How does a small helical protein hold on to a surface that is part grease and part charge? The site here, on a helix-turn-helix transcriptional regulator from Streptomyces, mixes valine, leucine and isoleucine with acids, arginines and exposed backbone. A binder has to cover the nonpolar groups without stranding the polar ones away from water.

The target sequence is: MGTLTESERKLIRLVVDGLTNRAITDRLYASVHTVNTHMKHIFTKLDINTRVELTRLAIERGAVANGVD

The starting design, a 94-residue minibinder, is: SAREVRRLRRLRRRLIGALANPRTPRRRAQRELARFQRRLRVVARNAYAARRRERRRGGRDPAATRAAEAAVDQVRLFRRALPQLRRLVRRRPQ

Structure prediction before any mutation:
Amino acid sequence: MGTLTESERKLIRLVVDGLTNRAITDRLYASVHTVNTHMKHIFTKLDINTRVELTRLAIERGAVANGVD
Amino acid sequence: SAREVRRLRRLRRRLIGALANPRTPRRRAQRELARFQRRLRVVARNAYAARRRERRRGGRDPAATRAAEAAVDQVRLFRRALPQLRRLVRRRPQ
């Protein structure tokens, strides 16, 4: 079931805060490819397919998707 | 503008925070949703108008063009997710 890495938690926070992929790449000094790859890993770990689903999980679980710690 | 987008993100964060807290009364969540929706409509109108304006000017102001396109992108992302947020507010107990 895997613990989310610090990098993954940071990305989840930005996605839940509503940043577009371009805004995320700018914020993290990353390429579009890198962001997409990390998002795919996160989606696989959480067994979801979309940003909308990620936001719903954040609301239900609170701490993980809001980037607390 | 970038300022408008930041304010819109802040309103969304307040709504998500309210929904994530099981103690938040439904009426408060409804108010946060209404504030977010009202601001989203204003920002959307302004973003599309700004993009239209910069396109008519042939992109002669690159910074303004980038800002307008970013605002439109942000609006589209938020509109796509809005039905889910509405459902979460509607189904909230209390």

Both the structures and the effect of each substitution come from computer prediction, not from measurement.

The binder begins with two helices against the target. From helix 1, R9, R12 and R13 meet the target stretch from V16 to L19, while binder I16 and L19 lean on target I59. Helix 3 spans the site, from D73 beside target R22 to L88 beside target I59. Each trial alters the template, meaning the best design so far.

Trial 1 makes R13Q, which is predicted to be very harmful. Binder R13 forms a salt bridge with target D17, and with glutamine there the binder has no reliable placement. Glutamine can donate hydrogen bonds, but it is shorter and neutral, so lost reach or lost charge could be responsible.

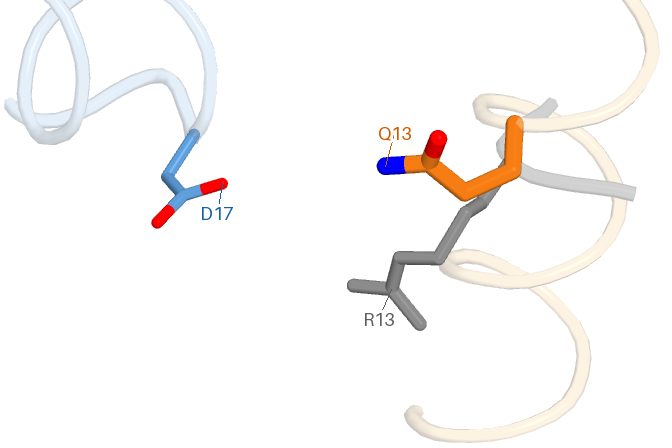
R13Q beside target D17, with the old side chain in gray, the new one in orange and the target in blue. Here and below, any dashes link polar atoms that lie close in one sampled model; only those that persist from model to model count as bonds in the text.

In trial 2, R12S/I16V is also predicted to be very harmful. Binder R12 hydrogen-bonds to the backbone of target V16, and binder I16 rests against target I59. Both replacements are smaller and may fall short of those partners, but the variant's position is too uncertain to tell, and neither can be blamed alone.

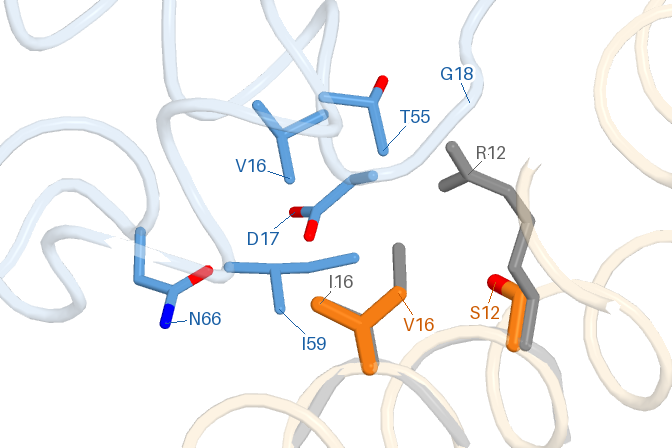
R12S/I16V laid onto the template's pose, with target residues including V16 and I59.

Trial 3 tries R13K, and the prediction is of severe harm. Lysine keeps the positive charge that faces target D17, yet no convincing complex forms. Taken with R13Q, this suggests that charge is not enough, and that arginine's length or its flat, hydrogen-bonding guanidinium group matters.

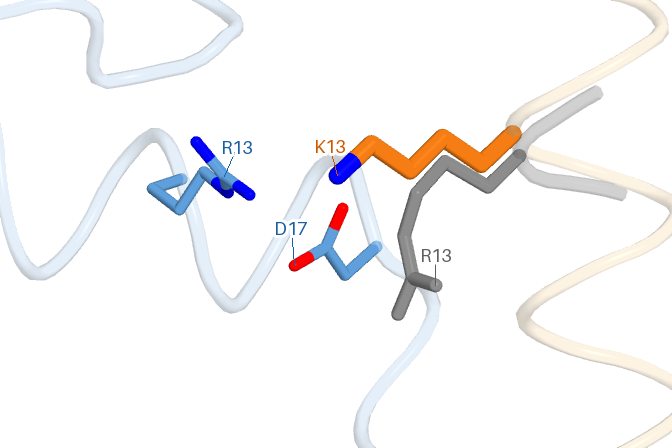
Binder R13K overlaid on the template's pose, near target D17 and the target's own R13.

R12L/L85Y, in trial 4, is predicted to be strongly harmful. Leucine's side chain cannot replace the hydrogen bond to target V16, and tyrosine adds bulk where binder L85 only grazes target I59. Either could account for the binder no longer settling into a definite position.

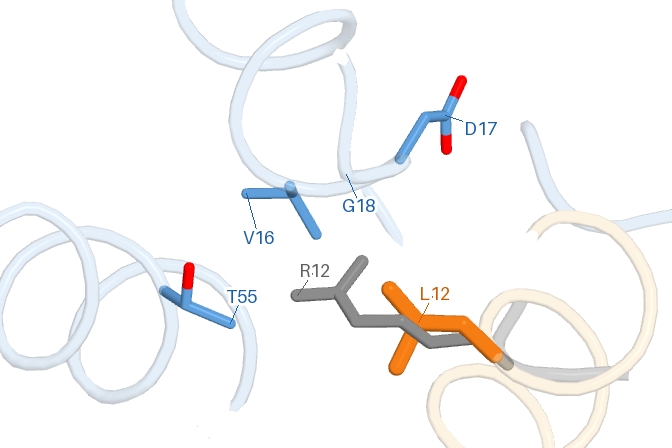
R12L with target V16, D17, G18 and T55.

Trial 5 pairs D73E/Q74F, a combination predicted to be very harmful. Binder D73 makes a salt bridge with target R22, while binder Q74 hydrogen-bonds to the backbone of target G18 and touches T20. Glutamate moves the charge outward by one carbon, and phenylalanine removes the hydrogen-bond donor. No dependable arrangement remains to show which matters more.

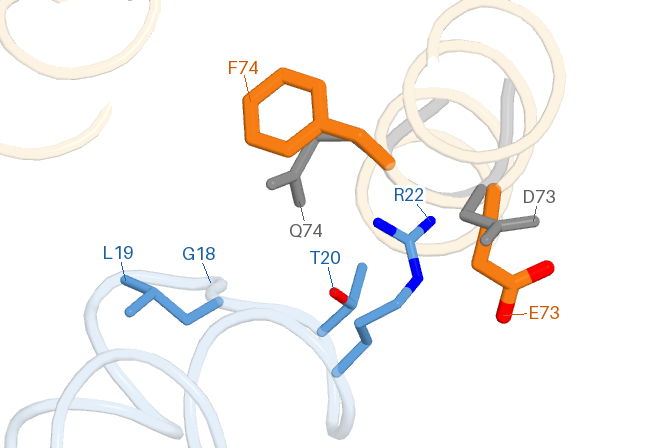
D73E/Q74F placed on the template's pose, beside target G18, L19, T20 and R22.

For A20W, in trial 6, the predicted effect is very harmful. Binder A20 just brushes target I59, and the tryptophan variant cannot be placed with confidence. The largest side chain may simply need more room than this spot offers.

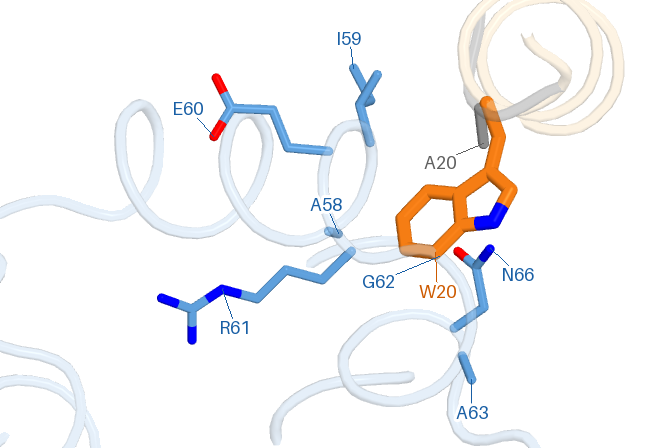
A20W laid onto the template's pose, with target residues including I59 and E60.

Trial 7 makes R12F, which is predicted to be helpful. The hydrogen bond to the backbone of target V16 gives way to a ring lying against target G18 and T55. Glycine has no side chain, so it leaves a patch of backbone that a flat ring can plausibly cover well.

The binder also shifts. Its R9 gains contact with target G18, and its I16 with target T55 and R56, while binder F78 leaves target G18 and binder Q84 leaves target R56. The benefit may come from this reseating as well as from the ring. The R12F design becomes the template.

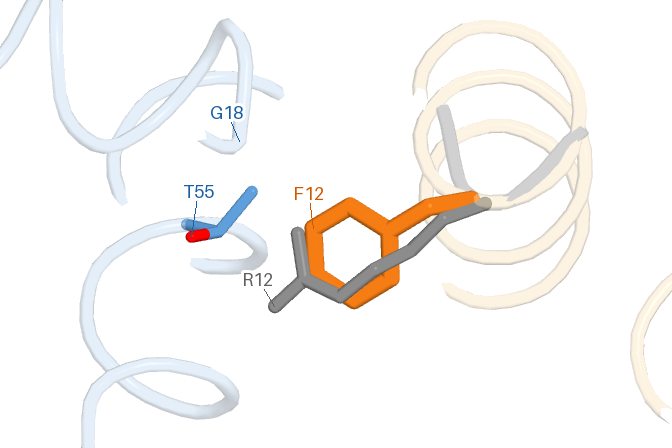
R12F against target G18 and T55, with the old binder laid onto the new pose.

In trial 8, R3E is predicted to be harmless, leaving the design about where it was. Neither residue at binder position 3 keeps a lasting contact with the target, which probably explains why even a charge reversal is tolerated. The substitution is not carried forward.

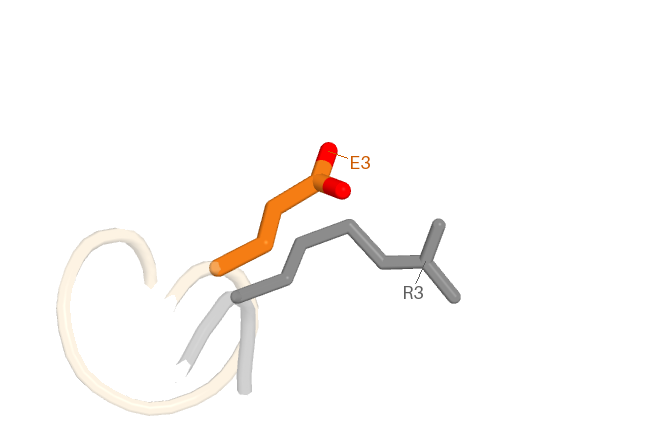
R3E, with no target residue near enough to draw.

Trial 9 combines R13Q/Q84H and is predicted to be very harmful. In this template, binder R13 touches target V16 and pairs with D17, while binder Q84 hydrogen-bonds to target T50 and lies against T50 and V52. The variant finds no clear seat. Trial 1 makes R13Q a suspect, though this pair does not isolate it.

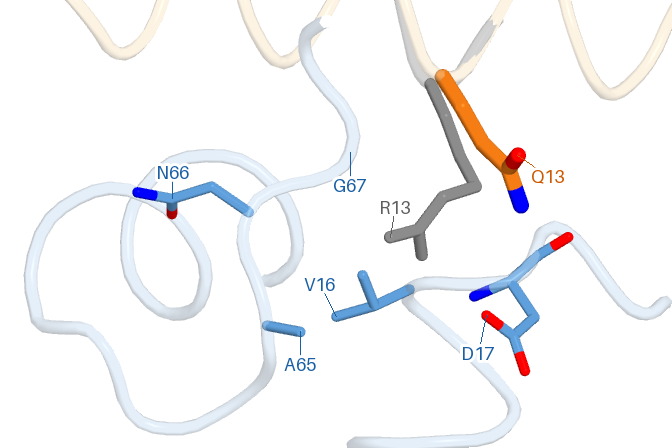
R13Q overlaid on the template's pose, with target residues including V16 and D17.

L77F, the substitution in trial 10, is predicted to do serious harm. Binder L77 nestles against target T20 and R51, and phenylalanine leaves the complex poorly defined. Both side chains are hydrophobic, so the likely difficulty is shape: a broad, rigid ring may not fit where a branched leucine does.

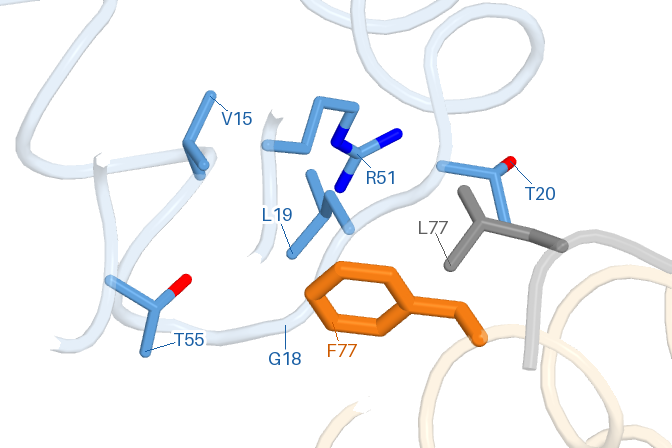
L77F among target residues including T20, R51 and T55.

Trial 11 tests Q84H/L85M, which is predicted to be harmful, though less drastically. Both new side chains still touch target V52, as the old ones do, but histidine loses the hydrogen bond and the packing with target T50. That loss is the most visible explanation, although methionine may contribute.

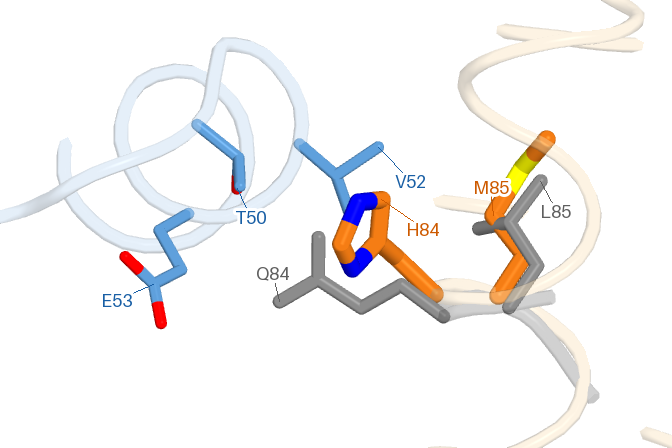
Q84H/L85M with target T50, V52 and E53.

Trial 12 reverses a charge with D73R, and this is predicted to be very harmful. The salt bridge from binder D73 to target R22 becomes impossible, and the binder's placement turns uncertain. Repulsion between two facing arginines is a reasonable explanation.

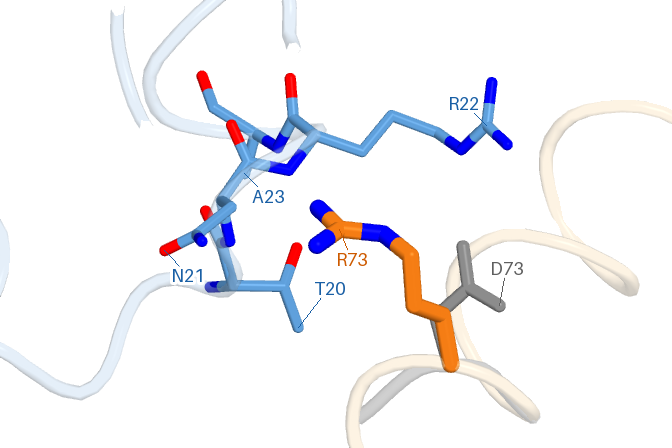
D73R placed on the template's pose, near target T20, N21, R22 and A23.

In trial 13, R9L is predicted to be strongly harmful. Binder R9 lies along target G18 and L19 without forming a salt bridge, yet leucine gives no trustworthy complex. A shorter, branched hydrocarbon apparently cannot stand in for arginine here.

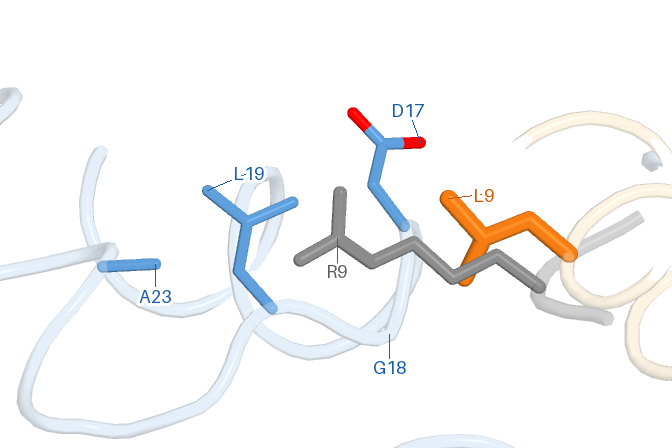
R9L laid onto the template's pose, beside target D17, G18, L19 and A23.

Trial 14 brings F12K/D73Q, with a very harmful predicted effect. Lysine removes the ring from target G18 and T55, and glutamine removes the negative charge opposite target R22. With both contacting helices altered and no settled arrangement to inspect, the damage cannot be divided between them.

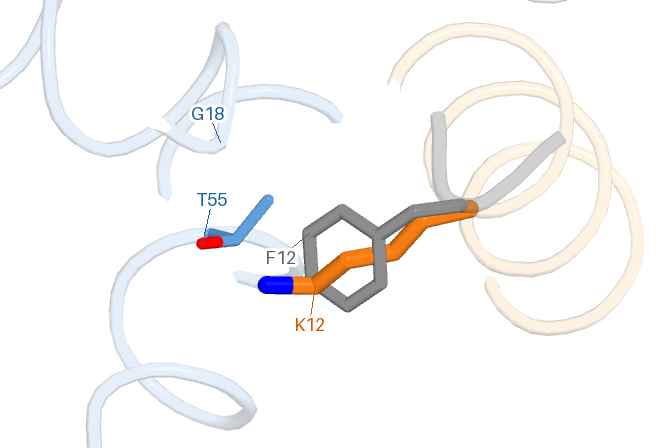
F12K overlaid on the template's pose, with target G18 and T55.

R14D/L77A, in trial 15, is predicted to be very harmful as well. Binder R14 has no regular partner on the target, whereas binder L77 covers target T20 and R51. Trimming the leucine is the likelier reason that the binder loses its footing, but aspartate is a poor helix former and could also unsettle helix 1.

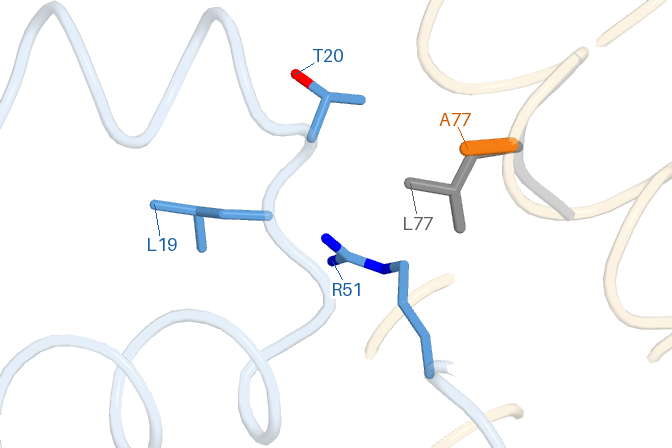
L77A placed on the template's pose, near target L19, T20 and R51.

Trial 16 makes R9N, which is predicted to be severely harmful. Asparagine is polar but much shorter than arginine, and may be unable to stretch along target G18 and L19. The prediction no longer pins down where the binder sits.

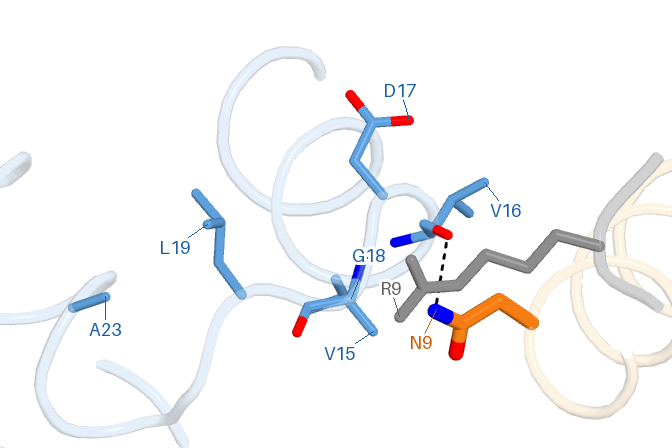
R9N with target residues including D17, G18 and L19.

For R9T, in trial 17, the prediction is again very harmful. Threonine is short and branches next to the backbone, and no credible interface replaces arginine's contact with target G18 and L19. Leucine, asparagine and threonine all give up both length and positive charge, so either property could be what position 9 needs.

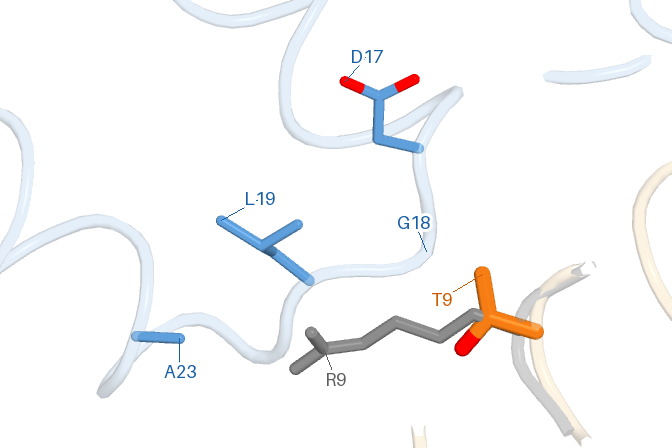
R9T laid onto the template's pose, beside target D17, G18, L19 and A23.

Trial 18 tries R28N, which is predicted to be harmless but no real gain. The position lies on binder helix 2, and neither side chain engages the target consistently. The template keeps R28.

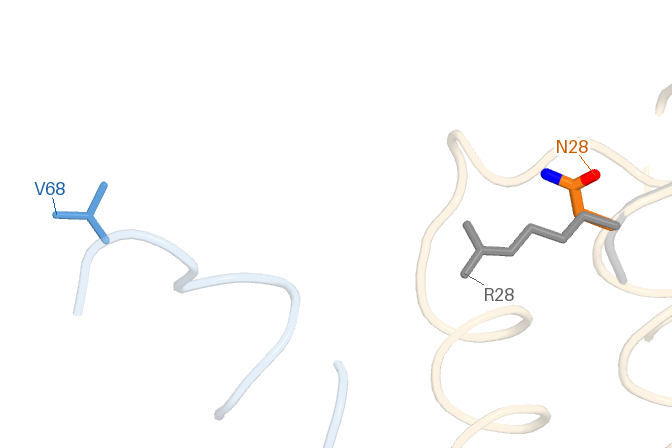
R28N with target V68.

In trial 19, I16M/Q84E is predicted to be very helpful. Binder I16 touches target T55, R56 and I59, and methionine keeps T55 and R56 while trading I59 for V52. Its flexible, unbranched chain may follow this helical face more closely. Binder F78 also regains contact with target G18.

Binder E84 preserves glutamine's hydrogen bond to target T50 and its packing against T50 and V52. A carboxylate can be a strong acceptor for a threonine hydroxyl, but this one also sits near the like charge of target E53. Neither substitution is tested alone, so the credit belongs to the pair, and both are carried forward.

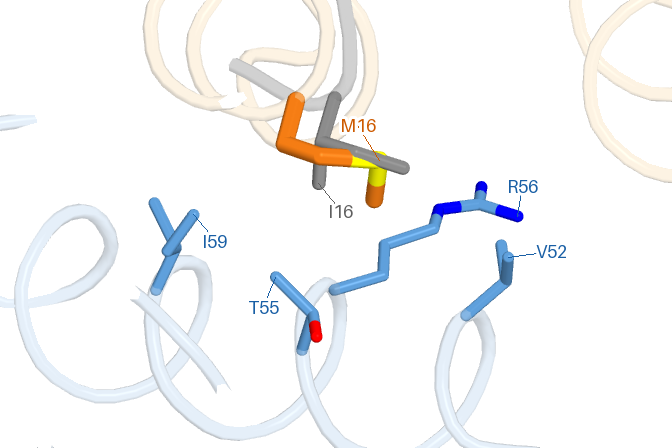
I16M with target V52, T55, R56 and I59.

The best design overall is R12F/I16M/Q84E, which is predicted to be far better than the start and has a confidently modelled interface.

Its sequence is: SAREVRRLRRLFRRLMGALANPRTPRRRAQRELARFQRRLRVVARNAYAARRRERRRGGRDPAATRAAEAAVDQVRLFRRALPELRRLVRRRPQ

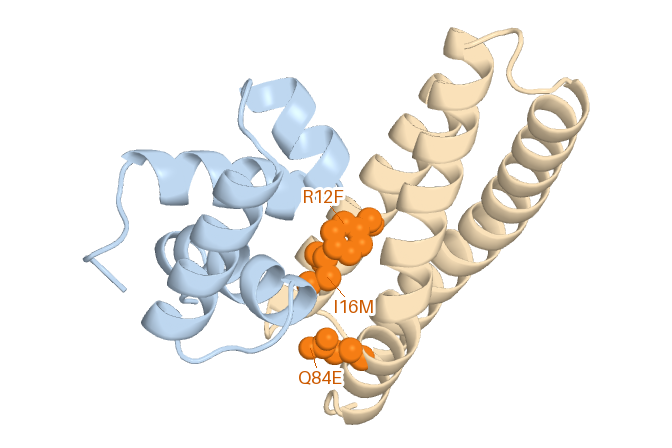
The whole final complex, with the target in pale blue, the binder in pale orange and the side chains of R12F/I16M/Q84E as orange spheres.

The predictions favor a binder that covers both the target's G18 to T20 loop and its helical face from V52 to I59. On binder helix 1, that means a flat ring at position 12, over target G18 and T55, and arginines at 9 and 13, where every replacement tried fares badly. In the final model binder R13 lies against target V16 and I59 instead of pairing with D17, so its value may go beyond a salt bridge. Methionine suits binder position 16, at least alongside E84, and alanine is preferred to tryptophan at 20, which ends up against target R56, I59 and E60.

On binder helix 3, the predictions favor aspartate at 73, which pairs with target R22 in the earlier templates and hydrogen-bonds to target T20 in the final one. The best design also keeps a hydrogen-bond donor at 74 for the backbone of target G18, leucine at 77 against target T20 and R51, and a partner for target T50 at 84. Binder F78 and L85 add nonpolar contact with target G18 and V52, respectively. The changes to avoid are shortening the arginines at 9 and 13, putting larger aromatic side chains at 20 or 77, and facing target R22 with a positive charge. Binder positions 3 and 28, which make no lasting contact, appear to leave room for variation.